Sequence changes in an antibody Fv directed at a Vibrionaceae glutaredoxin domain-containing protein

The target, a glutaredoxin domain-containing protein from Vibrionaceae: MKIEMYSKEQCSQCETAAMWLQNQGFNVATLKLDVEFDRETLFELFPTARSYPQFMLDGEPIGDFSRLKSALAFEQSAAF

The starting antibody Fv: VH: QVQLVQSGAEVKKPGSSVKVSCKASGGIFEDYYYHWVRQAPGQGLEWMGGIDPILRSTDYNQRFKGRVTITADESTSTAYMELSSLRSEDTAVYYCARSGTPKSSGHYFGYWGQGTLVTVSS VL: DIVMTQTPLSLSVTPGQPASISCRSSQSLVVRNGNTKLHWYLQKPGQSPQLLIYFVSNRASGVPDRFSGSGSGTDFTLKISRVEAEDVGVYYCMQSIQLPRTFGQGTKLEIK

Here is the predicted structure of the unmutated complex.
């Protein structure tokens, strides 16, 4: 399971999300605006983004943290 | 044509607040990143912060320790900068600036407003 | 904060002669997969600043080709091949690799 967080400097919501994911035992790769991606790339991956952070789960664009949490809860319930 | 028109000069007392407006034209307002830069008399340029209207994100120079608040109003195509707890050393010309290209991260300041003089005196 | 240091702070040039302004950053402005985050502005007397050069060497729209930028890492240079009267003002470099964005102290260019 691979989680990628598209973040920026001075983002308390990004820090909160990363801490929550770490506490749940997930490994999160953090990408920073203007270092690993630019604003144009963010909108190519997440055309409807209206906030930071935005997440990829196993290479799939999920969206914001609320959507990621929902996706993770579904994955756990769907285990064989 | 890109144009950034700022509100007029203000004279303020120490301890008060000032809110400077920057009305933008030329392009879709929310496609751009808006910056605020100040210049004290005879001094250089100091970046204060900026805003991304679509992503609802702000960036601040922590030197101001939460005294600065930057907002945007898409319905009027206007960015705002409010500086609170004013001191005499806040006397400066305050500029707004816009990123050069749509959807860019605002690395450079392509267009600048005319500046707003804020004088803080007792 | 990244400290940007310009030299000289003041420059007096005979019209038609070249000018060179140096900008040094306290940290590298190079990113792994992208443009180097160094930009130049000119503030003419009584005016707002205006963009001259972005990402080290790209001239902004309407900027004459007598202006050029170069450099890498921490050392950057703005050159004017033939100074004209309209070039007077204060030149600033700026970094955008991290927050806060920071400017050099400025270099005042005057005509002799």
């Amino acid at each position: 399971m691979k989680i990628e967080m598209y973040s920026k400097e001075q983002c308390s919501q990004c820090e909160t999300a990363a801490m929550w994911l770490q506490n749940q035992g997930f490994n999160v790769a953090t990408l920073k605006l203007d270092v690993e991606f630019d604003r144009e790339t963010l909108f190519e991956l997440f055309p409807t983004a209206r906030s930071y952070p935005q997440f990829m789960l196993d290479g799939e664009p999920i969206g914001d943290f609320s959507r990621l949490k929902s996706a993770l809860a579904f994955e756990q319930s769907a285990a064989f | 044509q890109v144009q950034l028109v700022q509100s007029g000069a203000e004279v303020k007392k120490p301890g008060s607040s000032v809110k400077v407006s920057c009305k933008a034209s030329g392009g879709i307002f929310e496609d751009y990143y808006y910056h605020w830069v100040r210049q004290a008399p005879g001094q250089g340029l100091e970046w204060m912060g900026g805003i991304d209207p679509i992503l609802r994100s702000t960036d601040y120079n922590q030197r101001f320790k939460g005294r600065v608040t930057i907002t945007a109003d898409e319905s009027t195509s206007t960015a705002y900068m409010e500086l609170s707890s004013l001191r005499s050393e806040d006397t400066a010309v305050y500029y707004c600036a816009r990123s050069g290209t749509p959807k860019s991260s605002g690395h450079y300041f392509g267009y600048w407003g005319q500046g707003t003089l804020v004088t803080v005196s007792s | 904060d990244i400290v940007m240091t310009q030299t000289p702070l003041s420059l007096s040039v005979t019209p038609g002669q070249p000018a060179s302004i140096s900008c040094r950053s306290s940290q590298s402005l190079v990113v792994r997969n992208g443009n180097t985050k160094l930009h130049w502005y000119l503030q003419k007397p009584g005016q707002s600043p205006q963009l001259l050069i972005y990402f080290v060497s790209n001239r902004a729209s309407g900027v004459p080709d007598r202006f050029s930028g170069s450099g890498s890492g921490t050392d950057f240079t703005l050159k004017i091949s033939r100074v004209e009267a309209e070039d007077v003002g204060v030149y600033y470099c700026m970094q955008s690799i991290q927050l806060p964005r920071t400017f050099g102290q400025g270099t005042k260019l005057e005509i002799k």

The site spans a helical stretch of the target, carrying R39, E40, L42 and F43, and loops carrying K8 to Q10, D34 and A49 to Y52. In CDR-H2, heavy-chain I54 and L55 lie against the patch around target F43, while heavy-chain D52 and D59 form salt bridges with target R39 and K8, respectively. Target D34 pairs with light-chain R101 and hydrogen-bonds to CDR-H3. Numbering is sequential along each chain.

The structures and binding effects described here may be plausible, but all are computed and none is measured. Each trial alters the best design so far, called the baseline, and is compared with it.

Once heavy-chain S104→T is introduced, the predicted interaction with the target persists essentially unaltered. Serine at this CDR-H3 position only grazes target R39, and threonine does the same. The extra methyl group appears to have little to engage, and the baseline keeps serine.

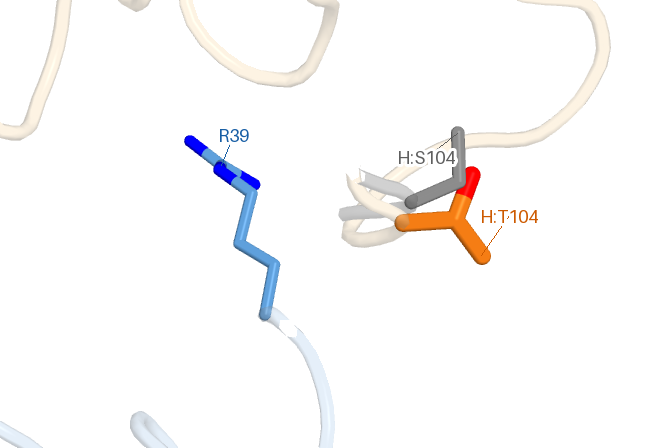
Heavy-chain S104→T is shown with the old side chain in gray, the new one in orange and target R39 in blue. Here and below, any dashes link polar atoms that lie close in one sampled model; a bond that most other predictions lack is treated as absent in the text.

The light-chain L99→I variant is assessed next, and its computed binding is on par with that of the baseline. Both residues rest against target E9 from CDR-L3 and hydrogen-bond to it through their own backbone. An isomer of similar bulk seems to serve equally well, and leucine stays.

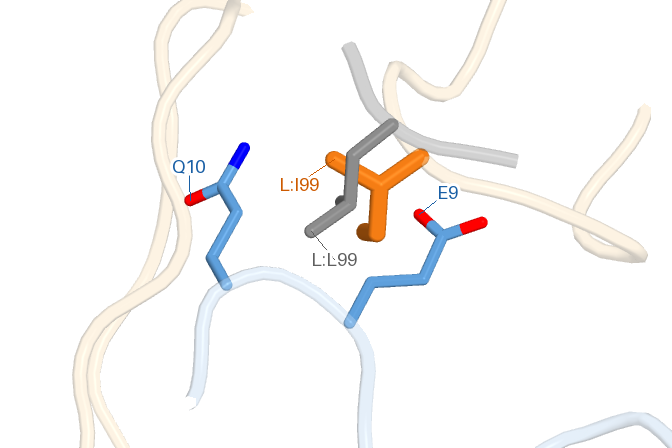
Light-chain L99→I is shown with target E9 and Q10.

Once heavy-chain L55→R/S105→Q is in the sequence, affinity is expected to be far lower. In the baseline, heavy-chain L55 nestles among target L42, F43, A49, R50, S51 and Y52, and heavy-chain S105 hydrogen-bonds to target D34 and the backbone of R39. The variant cannot be placed reliably on the target and is dropped. A long cation in a largely nonpolar patch beside target R50 is a plausible cause, but the trial does not separate the two changes.

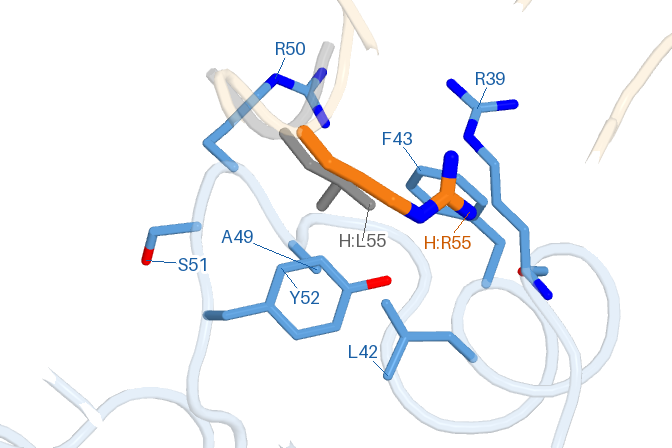
Heavy-chain L55→R is laid onto the baseline pose, with target residues including L42, F43, R50 and Y52.

For the heavy-chain mutant D52→K/I54→V, predicted binding is greatly diminished. Heavy-chain D52 ordinarily pairs with target R39, and heavy-chain I54 leans on target F43 and R50; with both replaced, no dependable bound structure emerges. Lysine probably repels the arginine, and the shorter valine may cover less of the phenylalanine, though their shares are unknown. Neither is kept.

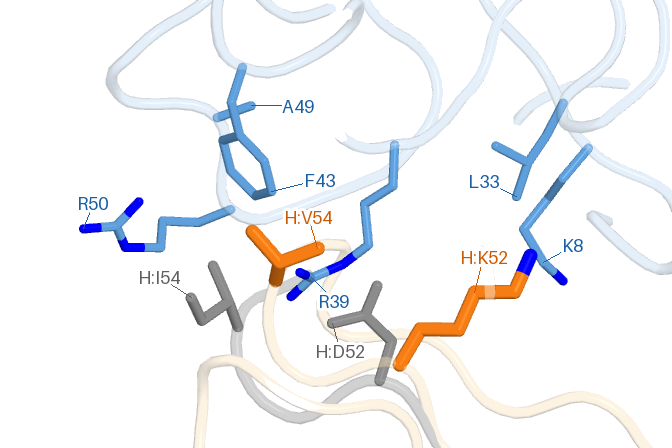
Heavy-chain D52→K/I54→V is laid onto the baseline pose, with target residues including R39, F43 and R50.

The Fv carrying heavy-chain D59→Q is predicted to underperform the baseline by a wide margin. The aspartate forms a salt bridge with target K8, whereas the variant has no well-defined binding mode. Glutamine can hydrogen-bond but is neutral, which suggests that the charge matters here. The aspartate is retained.

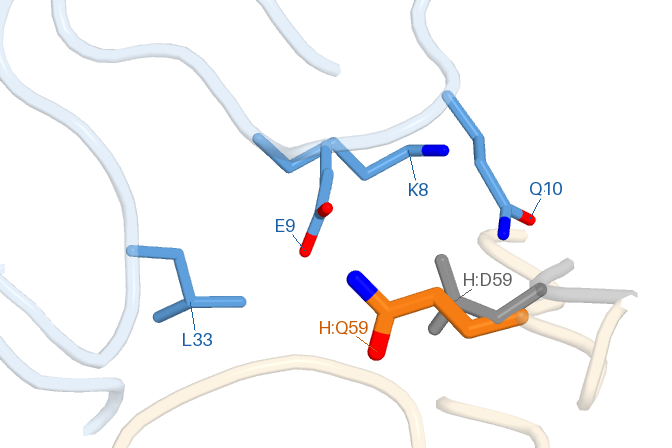
Heavy-chain D59→Q is shown with target K8, E9, Q10 and L33.

The prediction for heavy-chain L55→F is severely impaired binding. Leucine fits against target L42, F43 and the A49 to Y52 loop, but with phenylalanine the position of the Fv becomes uncertain. Hydrophobicity alone is apparently insufficient, perhaps because a broad, rigid ring cannot follow this surface. The baseline stands.

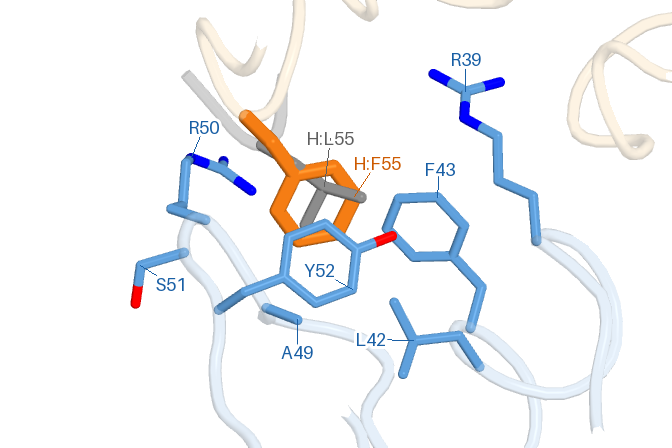
Heavy-chain L55→F is shown with target residues including L42, F43, A49 and Y52.

Once heavy-chain S57→D is introduced, the modelled interaction weakens sharply. This CDR-H2 serine sits against target K8 and Y52, and the variant yields no trustworthy complex to compare. Although aspartate could in principle pair with the lysine, it may be costly to desolvate beside the tyrosine ring, in a loop that already carries heavy-chain D52 and D59. The change is discarded.

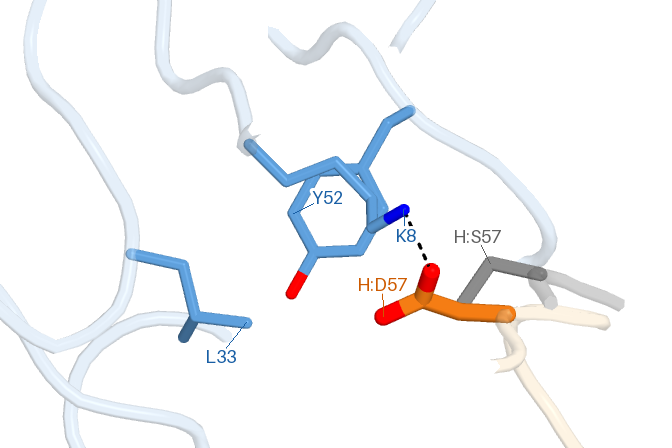
Heavy-chain S57→D is shown with target K8, L33 and Y52.

The heavy-chain L55→M/H107→S variant is assessed here, and its predicted binding is stronger than that of the baseline. Methionine touches the same target residues as leucine, and its flexible, unbranched chain may adapt to the patch as a ring or a charged group cannot. In CDR-H3, histidine lies against target D34 and hydrogen-bonds to it, whereas serine scarcely reaches it.

Contacts also shift elsewhere. Light-chain K37 gains a salt bridge with target D34, light-chain V31 meets target V35, and heavy-chain K103 settles against target F43, while heavy-chain S105 loses its hydrogen bond to the backbone of target R39. The smaller serine may let the light chain approach, but neither change can be credited alone. Both enter the baseline.

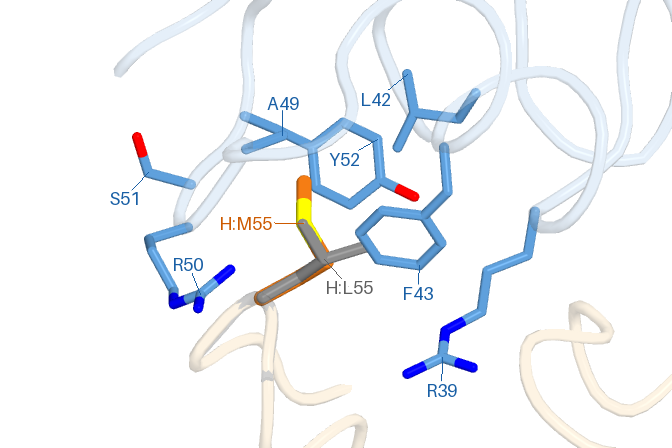
Heavy-chain L55→M is shown with target residues including L42, F43, R50 and Y52.

Once heavy-chain T101→D is in the sequence, affinity is predicted to be higher. Neither residue at this CDR-H3 position makes a lasting contact with the target, so the contacts do not explain the gain. An effect on loop shape or longer-range electrostatics is possible. The aspartate is carried forward.

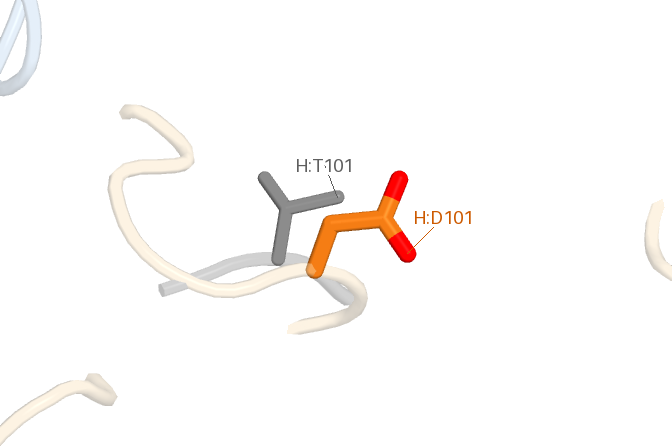
Heavy-chain T101→D is shown, with no target residue near enough to be drawn.

For the light-chain mutant V31→T, computed binding is preserved at about the same level. Threonine resembles valine in shape and keeps the CDR-L1 contact with target V35. Neighbouring light-chain R32 gains a backbone-to-backbone hydrogen bond with target V35 and a contact with target E36, yet these bring no evident net benefit. Valine remains.

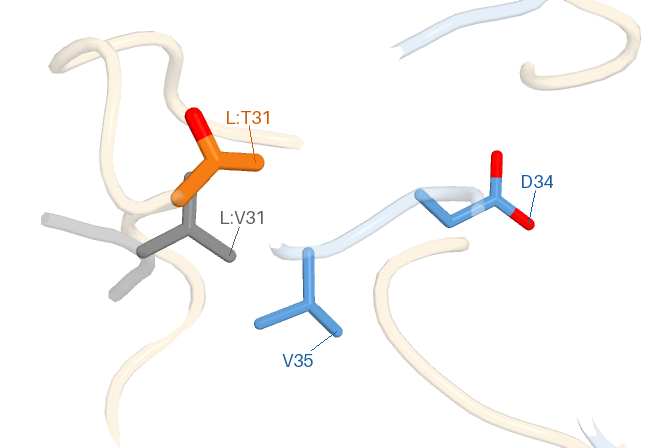
Light-chain V31→T is shown with target D34 and V35.

The Fv carrying heavy-chain Y33→F/S104→Y underperforms the baseline in modelled binding. In CDR-H1, the ring at position 33 lies against target R39 with or without its hydroxyl. At heavy-chain position 104, serine brushes the same arginine, while tyrosine finds no consistent partner. These small differences do not establish whether the lost hydroxyl or the added bulk is responsible, and both changes are set aside.

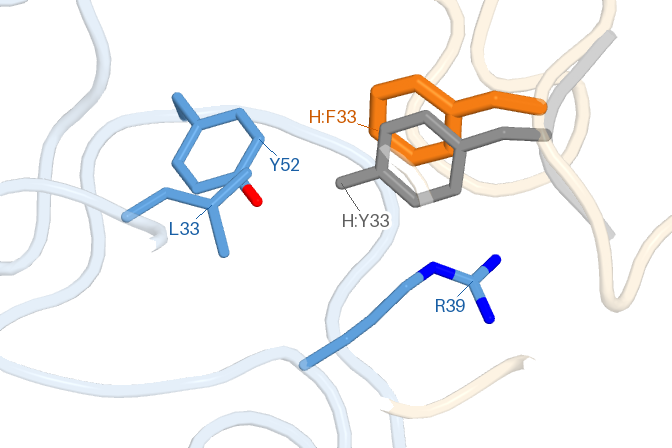
Heavy-chain Y33→F is shown with target L33, R39 and Y52.

The prediction for heavy-chain D52→Q is greatly impaired binding. Glutamine cannot reproduce the salt bridge with target R39, and the variant settles into no convincing arrangement on the target. Here the position changes alone and without charge reversal, suggesting that losing the acid is damaging in itself. The baseline keeps aspartate.

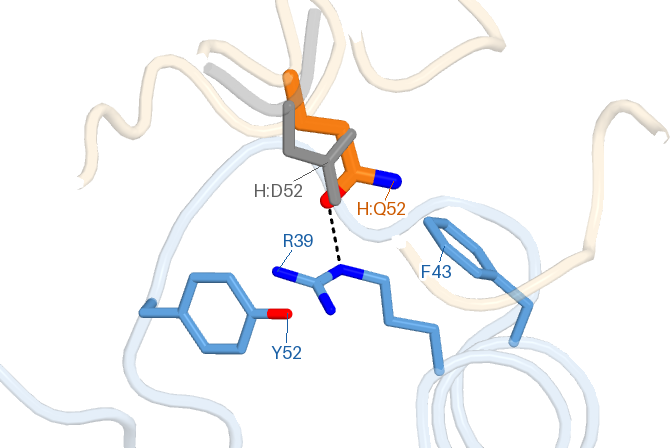
Heavy-chain D52→Q is shown with target R39, F43 and Y52.

Once light-chain L99→K is introduced, the predicted interaction becomes far weaker. In the current baseline, leucine contacts target E9 and Q10 and hydrogen-bonds to E9 through its backbone. Lysine forms no salt bridge with that glutamate, loses these contacts and only skims target L33 and D34. Given the tolerance of isoleucine, a compact nonpolar side chain probably helps seat this part of CDR-L3. Leucine is retained.

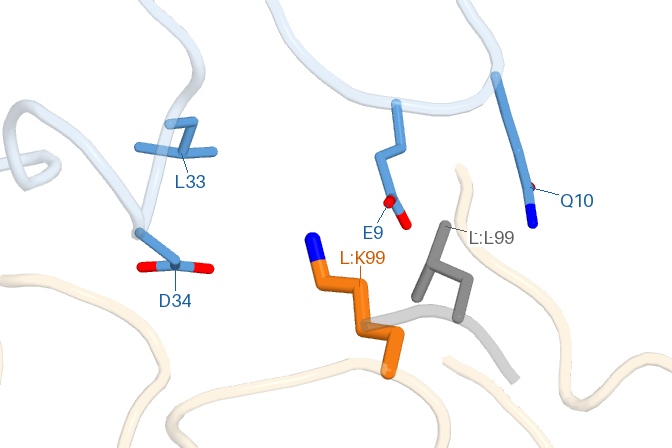
Light-chain L99→K is shown with target E9, Q10, L33 and D34.

The heavy-chain I54→F variant is assessed next, and its computed binding is far weaker than that of the baseline. Isoleucine at this stage contacts target F43, while phenylalanine contacts both F43 and R50. The contacts thus do not account for the loss, although the larger ring may strain the fit of CDR-H2. The change is not adopted.

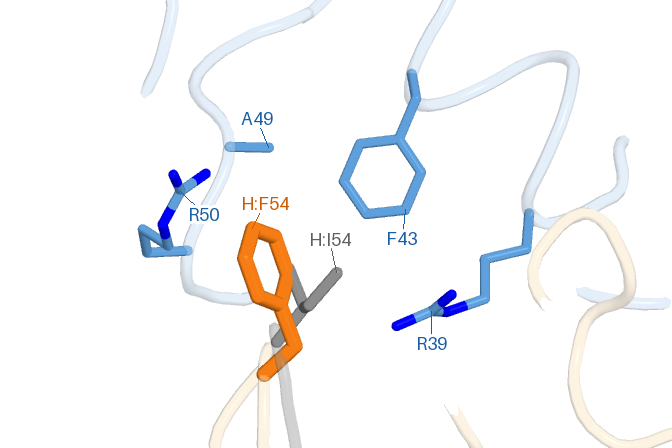
Heavy-chain I54→F is shown with target R39, F43, A49 and R50.

Once heavy-chain G100→K is in the sequence, affinity is expected to be higher. Neither glycine nor lysine touches the target persistently, so any explanation is indirect. Replacing glycine may restrict the motion of CDR-H3, or the added charge may act at a distance. The lysine joins the baseline.

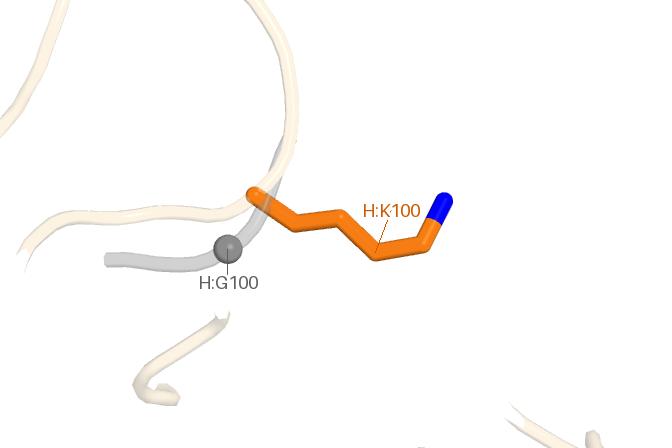
Heavy-chain G100→K is shown, with no target residue near enough to be drawn.

The best design overall carries heavy-chain L55→M/G100→K/T101→D/H107→S with an unchanged light chain. It is predicted to bind far better than the starting Fv, and its interface is modelled with confidence.

Its sequence: VH: QVQLVQSGAEVKKPGSSVKVSCKASGGIFEDYYYHWVRQAPGQGLEWMGGIDPIMRSTDYNQRFKGRVTITADESTSTAYMELSSLRSEDTAVYYCARSKDPKSSGSYFGYWGQGTLVTVSS VL: DIVMTQTPLSLSVTPGQPASISCRSSQSLVVRNGNTKLHWYLQKPGQSPQLLIYFVSNRASGVPDRFSGSGSGTDFTLKISRVEAEDVGVYYCMQSIQLPRTFGQGTKLEIK

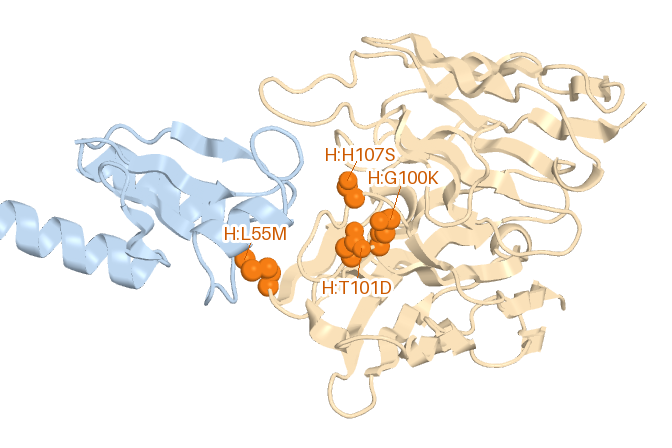
The whole final complex is shown with the target in pale blue, the Fv in pale orange and the side chains that differ from the start as orange spheres.

For this target, the predictions favor a CDR-H2 that combines acids with nonaromatic hydrophobic residues. Heavy-chain D52 and D59 pair with target R39 and K8, heavy-chain I54 and M55 cover the patch around target F43, and the small, neutral heavy-chain S57 fits against target K8 and Y52. The advantage of heavy-chain M55 over leucine is seen only together with heavy-chain S107. On the light chain, they favor leucine or isoleucine at 99 against target E9 and accept valine or threonine at 31 against target V35; light-chain R101, never varied, pairs with target D34. Heavy-chain K100 and D101 are favored despite lacking steady target contacts. The predictions argue against neutralizing either CDR-H2 acid, placing phenylalanine at heavy-chain 54 or 55, and adding aspartate at heavy-chain 57 or lysine at light-chain 99. On the evidence of paired changes only, positive charge at heavy-chain 52 or 55 is also best avoided.